# Reading the interface between a minibinder and Lin0512

Target, a Lin0512 family protein (possibly one domain of it): MTVIFIELGMGVDLHGQDATVAAKRACRDAIQENSMPGLRSILPGNTLDNMKVRVKLGVPVPAEQVDIEEVKKSFPYGQVEVEIVPGGLICSSGVVLPDKGDKNDEVIIVNAAVEVGY

Starting design, a 92-residue minibinder: GESLLQAFKRITIEQLDEYQEMEDKGDDNYKSMAKELRDEMIRKGRKLVEEEGDGEDAKRLEKLLERVRNRSLQAAAVIVLVADEELREENQ

This is the structural model for those sequences.
Amino acid sequence: MTVIFIELGMGVDLHGQDATVAAKRACRDAIQENSMPGLRSILPGNTLDNMKVRVKLGVPVPAEQVDIEEVKKSFPYGQVEVEIVPGGLICSSGVVLPDKGDKNDEVIIVNAAVEVGY
Amino acid sequence: GESLLQAFKRITIEQLDEYQEMEDKGDDNYKSMAKELRDEMIRKGRKLVEEEGDGEDAKRLEKLLERVRNRSLQAAAVIVLVADEELREENQ
């Protein structure tokens, strides 16, 4: 993969102890800015279809708790690969709101590194 | 009772919660609200320091406010959560 750029993101799941939600927020955080005008013209064949996206997620819970297909939905174009490694944080909020889905007071924090290239 | 740092943590969680509710509903203006919510969080924290006056809790909160004043709302919230955990661990 020839890397054009790398973006970093962080996602927080305040309630519900859902690592997938935190991961999606981390990816959204990493890519929400339009950081490469003219990206299509740099890509082979002048098309987003040849774009490759590699996502490395630092996750503080077992990787099986992350729905990788849901995370990939954060990237509307390209061929997306997701790798999950130990990382991120769990913090105690001291607050449990069952009507927001909480089972305990844990806050899940995921870090994302998003490589875009071809 | 709730300590000063715990009160500020509650405020911080409330502000990030509001931001994330707007994000989840697909409100296109949620990013513009992030700065406003962060600034309100900081103003409320400074008011807690002013109302408390002197003391170690007020000094700790003032130092924490300095650490977060130039951070995004999400980054500030993580810093506050970590700071609260460290204080609780010191008091074990």

The site on the target combines strand residues (including M10, V12, C91, S92, V107 and I109), loop residues (including L14, H15 and S93 to V95) and charged or polar helix residues (R25, R28, D29, Q32, E33 and K100). The binder meets it with helices 1, 2 and 4. However plausible they look, all the structures and binding effects here are computed, not measured.

Each design is compared with the parent sequence, the best one so far. Target residues are always labelled as such; all others belong to the binder.

## Helices 1 and 4 at the core of the site

What does Q74S do in helix 4?

Result: The design is predicted to bind much worse. Q74 lies against target M10, G11 and V12 and hydrogen-bonds to the backbone of that strand. With serine, no reliable complex emerges, probably because so short a side chain cannot cover the same surface.

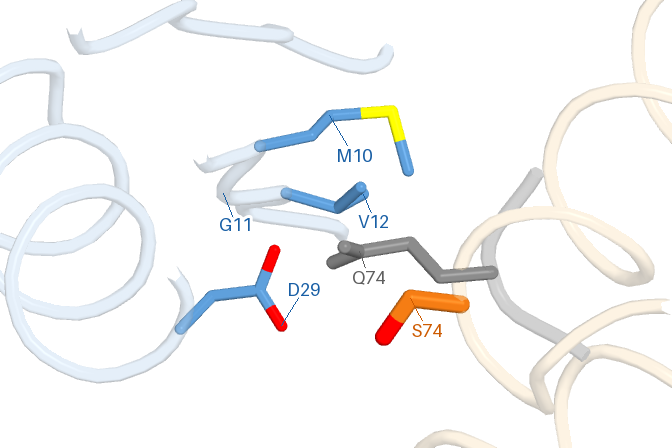
Q74S beside target M10, G11, V12 and D29, with the old side chain gray, the new one orange and target residues blue. The close-ups each come from a single predicted structure, whose polar contacts are dashed; only those that persist from model to model count as bonds in the text.

How does L16S in helix 1 fare?

Result: Predicted binding is much worse, again without a dependable pose. L16 rests against target L14, and a small polar serine is likely a poor substitute in this hydrophobic pairing.

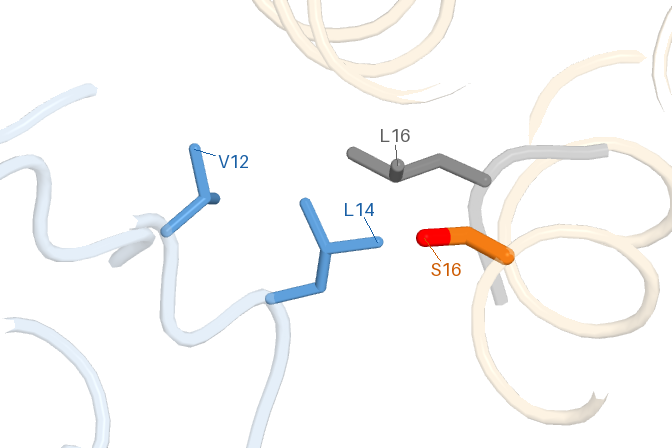
L16S with target V12 and L14.

What follows from E21P, further along helix 1?

Result: Predicted binding is about the same. The salt bridge from E21 to target K100 goes, and proline makes no lasting contact. D17 also loses its bridge to that lysine, while I13 picks up target V95. The E21 charge pair appears dispensable, but the parent sequence stays.

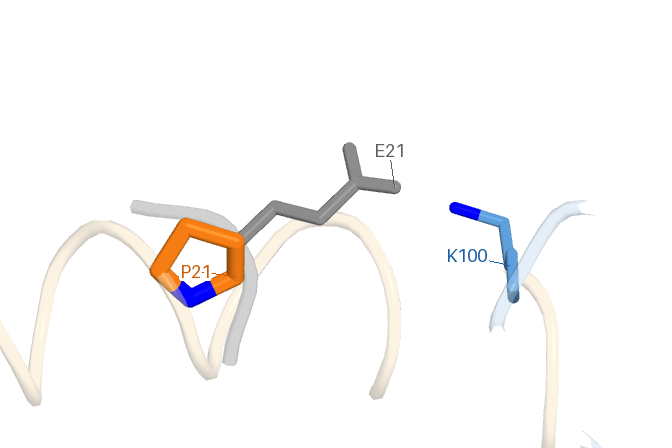
E21P with target K100.

What happens with Q74L?

Result: This design is predicted to bind better and becomes the parent sequence. Leucine gives up glutamine's backbone hydrogen bonds but still packs against target M10 and V12. Elsewhere, I13 meets target L14, and Q6 replaces K9 at the backbone of target S93. Taken with Q74S, this suggests that position 74 depends more on nonpolar bulk than on hydrogen bonding.

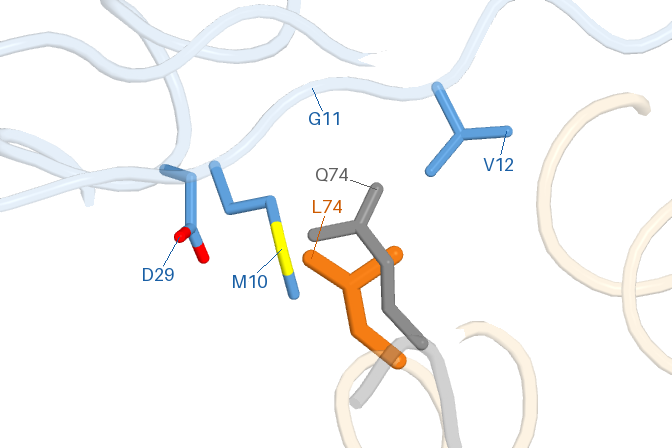
Q74L with target M10, G11, V12 and D29.

## The middle of helix 1 and positions beyond it

What is the effect of Q20N+R38K+L65I?

Result: The prediction for binding hardly moves, and the mutations are not kept. Q20 hydrogen-bonds to target R25 and the backbone of target V12, whereas the shorter asparagine only leans on the arginine. Positions 38 and 65, in helices 2 and 3, have no regular target contact before or after.

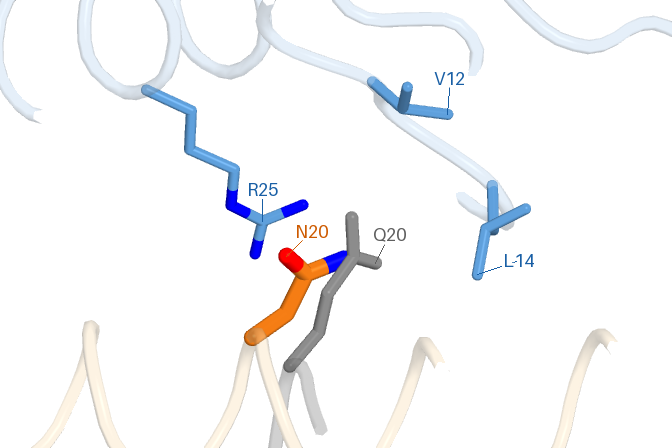
Q20N with target V12, L14 and R25.

What about N91I, at the end of helix 4?

Result: It is predicted to bind about as well as the parent sequence, which stays. Neither side chain holds on to the target, so the added hydrophobicity has no evident partner. K9 takes over from Q6 at target S93, and E21 lets go of target K100, with no apparent net effect.

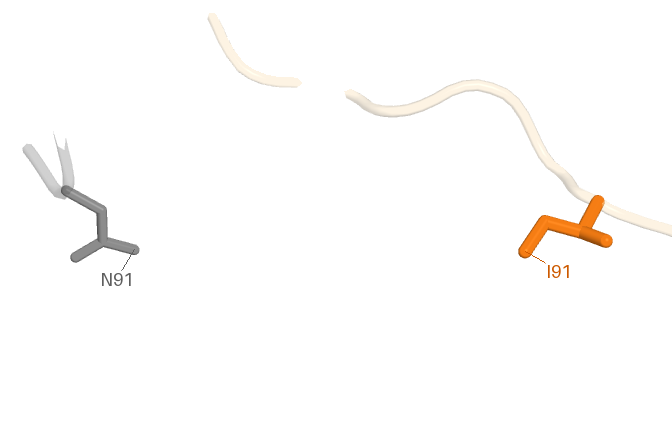
N91I, with the old binder laid onto the new pose and no target residue close enough to draw.

How does the interface respond to L16F+D17K+V78Y?

Result: The design is predicted to bind much worse and has no trustworthy pose. In the parent sequence, L16 touches target V12 and L14, and V78 in helix 4 touches target M10 and I109. Aromatic rings may crowd these spots. D17 hydrogen-bonds to target H15 and pairs with target K100, which a lysine could repel. Any of these mutations could be responsible.

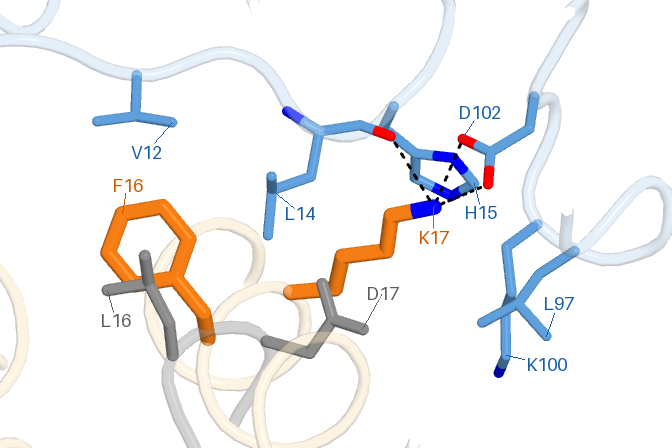
D17K and L16F with target V12, L14, H15, L97, K100 and D102.

Where does D17T+V82M lead?

Result: Binding is predicted to be much worse. Threonine keeps the hydrogen bond to target H15 and touches target K100, but cannot form a salt bridge. In helix 4, valine's packing against target C91 gives way to methionine's glancing contact with target L89 and C91. Lost charge or poorer fit could explain the drop, although E21P sheds the same bridge without harm.

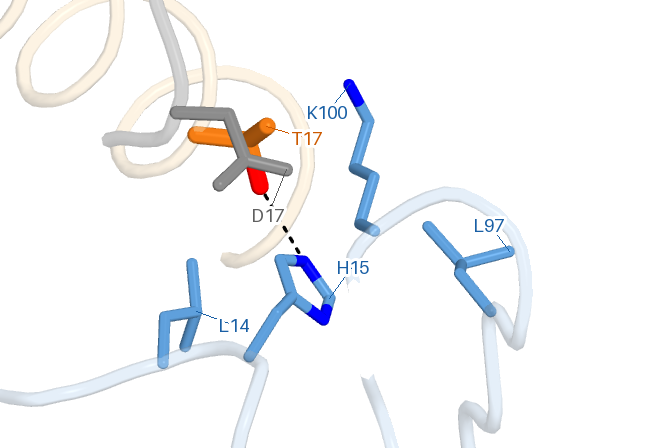
D17T with target L14, H15, L97 and K100.

What does Q20N do alone?

Result: Predicted binding is essentially unchanged, and the parent sequence stays. Asparagine again drops glutamine's hydrogen bonds while still resting on target R25. Meanwhile K31 in helix 2 reaches the backbone of target R28 and D29. The hydrogen bonds of Q20 seem either minor or easily compensated.

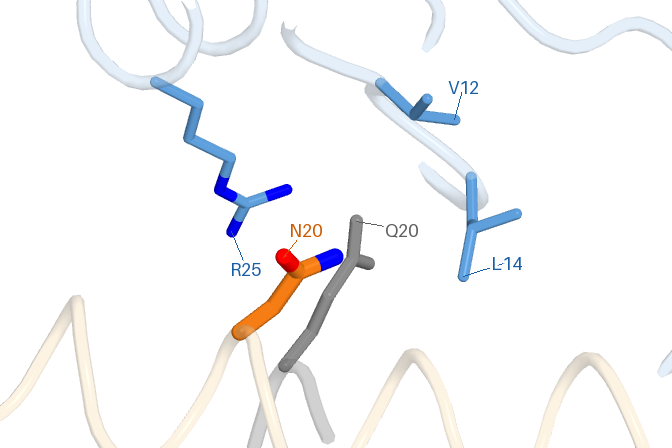
Q20N with target V12, L14 and R25.

## The two ends of helix 1 and their neighbours

What comes of Q20N+E23V+Y30F?

Result: The combination is predicted to bind better, and all three mutations enter the parent sequence. E23 forms salt bridges with target R25 and R28; valine instead packs against both, and its backbone hydrogen-bonds to target R28. Arginine has a hydrocarbon stem that can suit a nonpolar partner. In helix 2, F30 settles against target Q32, which tyrosine only grazes. N20 here retains the hydrogen bond to the backbone of target V12.

Since Q20N alone is neutral, the gain probably involves position 23, position 30 or the mutations acting together.

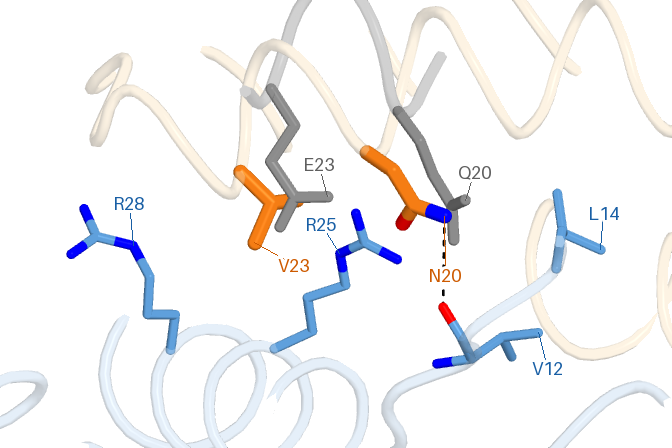
Q20N and E23V with target V12, L14, R25 and R28.

How does K9E+Y19G+L81I compare?

Result: It is predicted to bind much worse, and no convincing complex forms. Glutamate cannot donate the hydrogen bond that K9 gives to the backbone of target S93. Y19 only brushes target D29, but glycine there may loosen helix 1. L81 in helix 4 lightly touches target L14, S92, S93 and V107, and isoleucine changes its shape. These possible causes cannot be separated.

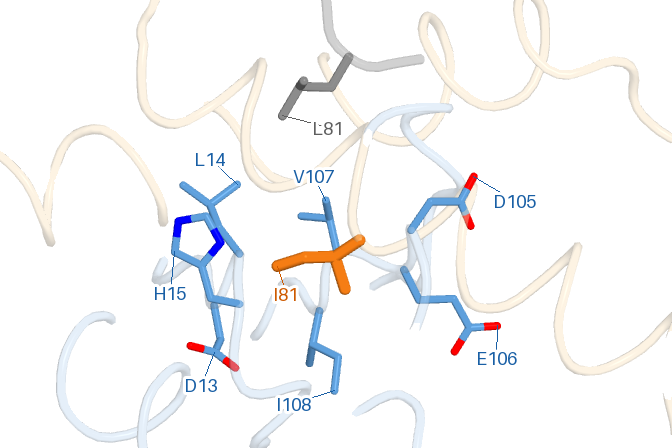
L81I, with the variant laid onto the earlier design's pose, near target D13, L14, H15, D105, E106, V107 and I108.

What does K9L+A75L bring?

Result: Predicted binding is better, and both mutations are carried forward. L9 packs against target S93 in place of lysine's hydrogen bond, while position 75 in helix 4 only skims target M10 as either residue. Along that helix, L81 gains packing with target V107, and E85 and R88 add contacts with target S92, though V82 eases away from target C91. A better-seated helix 4 may account for the gain, but neither mutation is tested alone.

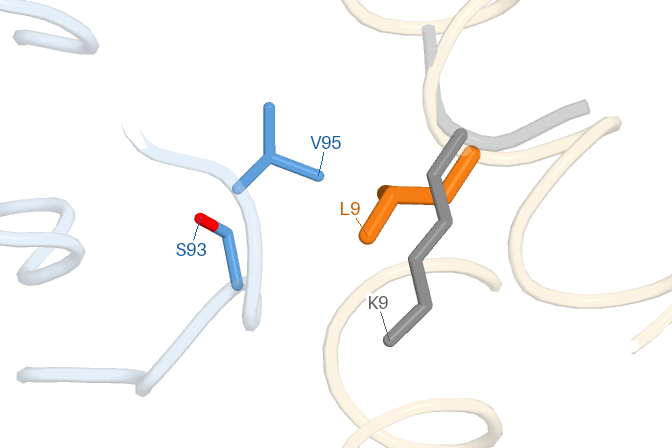
K9L with target S93 and V95.

## The rim of the interface

What happens with A7K+V82A?

Result: The design is predicted to bind much worse. Position 7 in helix 1 has no regular target contact as either residue. Alanine at 82 loses valine's light touch on target C91, and I13 slips off target L14. These small changes do not readily explain so large a drop; the binder's own packing may be involved.

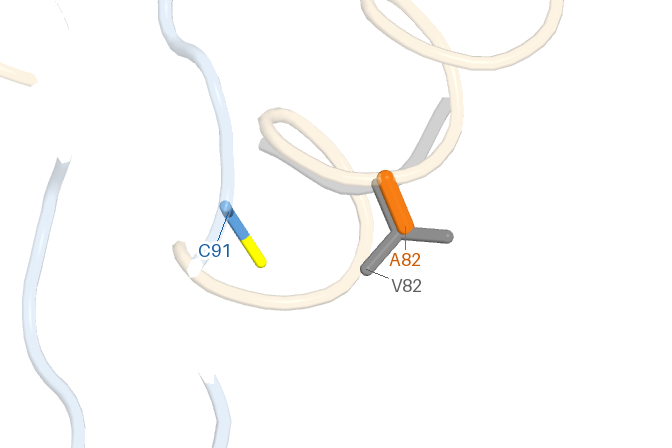
V82A with target C91.

What is the outcome of D28P+A34G+A83L?

Result: Much worse binding is predicted. Proline in the loop before helix 2 removes the faint contact of D28 with target Q32, while positions 34 and 83 stay off the target. L9 loses target S93, L16 loses target V12 and V78 loses target M10, although other contacts appear. A stiffer loop, a helix weakened by glycine or extra bulk at 83 could each shift the binding face.

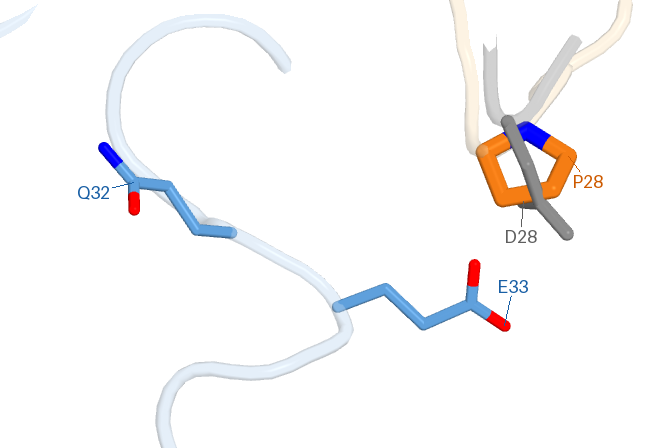
D28P with target Q32 and E33.

What does G1S+K59R change?

Result: The design is predicted to bind about the same and is not adopted. Both are mild mutations, at the N-terminus and in helix 3, and neither position engages the target before or after.

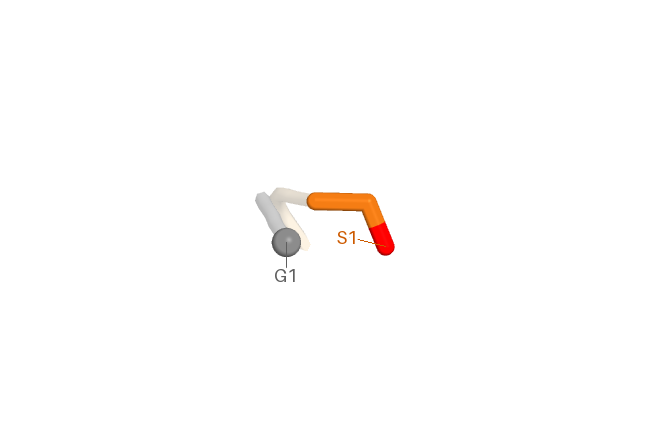
G1S, with no target residue close enough to draw.

How does D28P+V82A+L87E turn out?

Result: Predicted binding is much worse. The light contacts of D28 with target Q32 and V82 with target C91 vanish, as does the salt bridge from K31 to target E33. Position 87 in helix 4 remains away from the target. D28P and V82A each recur in designs that fare badly, which makes them suspects, but neither is isolated.

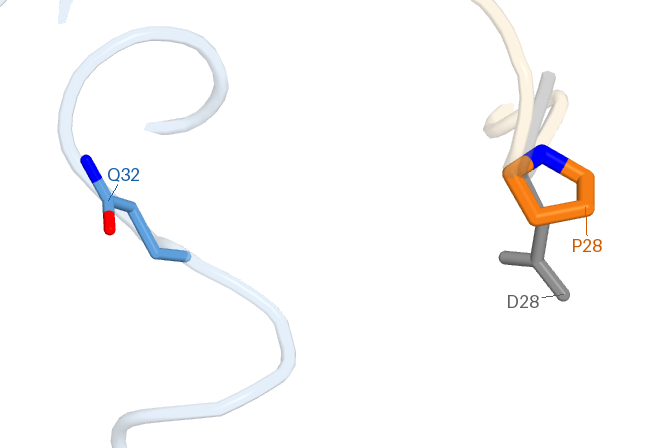
D28P with target Q32.

What about D84T in helix 4?

Result: There is no real change in predicted binding, so the parent sequence stays. Threonine loses aspartate's marginal contact with target S93, and R88 trades a hydrogen bond to target S92 for packing against target S93. The bridge from K31 to target E33 also goes, so its loss alone probably does not explain the previous result.

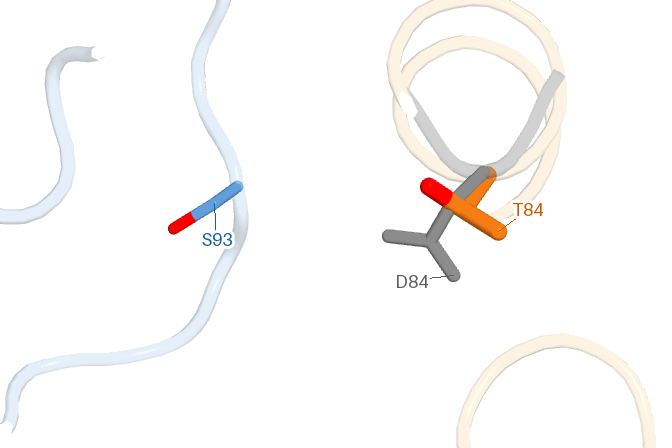
D84T with target S93.

What does V23Q do at the end of helix 1?

Result: This design is predicted to bind worse. Glutamine still lies against target R25 and R28 and even adds a hydrogen bond to the backbone of target R25, so the contacts alone do not explain the decline. A compact nonpolar side chain may suit the arginine stems better than a flexible polar one, which is also consistent with the earlier design containing E23V.

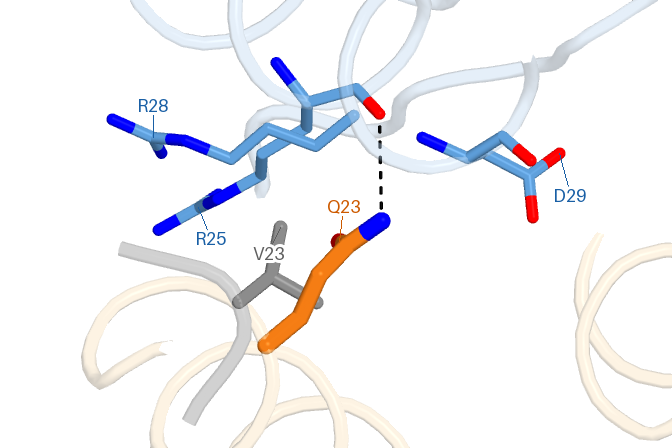
V23Q with target R25, R28 and D29.

## The whole interface

The best design overall carries K9L+Q20N+E23V+Y30F+Q74L+A75L. It is predicted to bind much better than the starting design, and its interface is modelled with confidence.

Final sequence: GESLLQAFLRITIEQLDEYNEMVDKGDDNFKSMAKELRDEMIRKGRKLVEEEGDGEDAKRLEKLLERVRNRSLLLAAVIVLVADEELREENQ

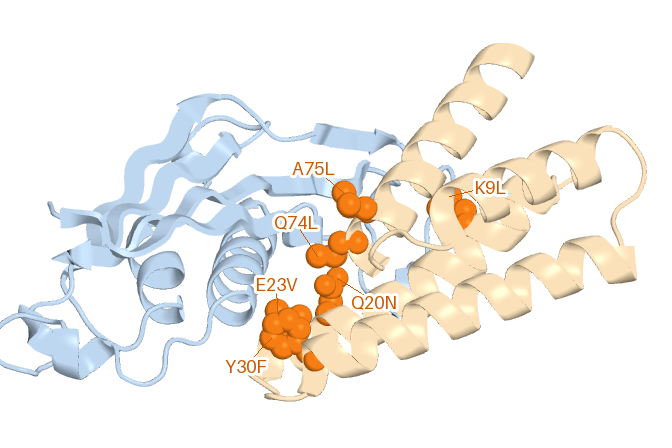
The final complex, with the target pale blue, the binder pale orange and side chains that differ from the start as orange spheres.

The predictions favor a nonpolar core over the target's strand and loop residues: L74 on target M10, V78 on target M10 and I109, L16 on target V12 and L14, and I13 on target L14 and V95. L81 extends it to target C91, S93 and V107. Single mutations give the clearest support to leucine at 16 and 74 and valine at 23, against target R25 and R28. Leucine at 9 and 75 and phenylalanine at 30 are favored only as parts of combinations.

Polar contacts surround this core in the model. D17 meets target H15 and K100, N20 the backbone of target V12, D24 target R25, K31 target D29 and E33, and E85 and R88 target S92. Such bonds are not automatically valuable, since those made by E21 and Q74 can go without a predicted cost.

The predictions argue against serine at 16 or 74 and glutamine at 23. With less certainty, because the mutations come in groups, they also discourage aromatic rings at 16 and 78, replacing D17 or V82, glycine within helices 1 and 2, and proline at 28.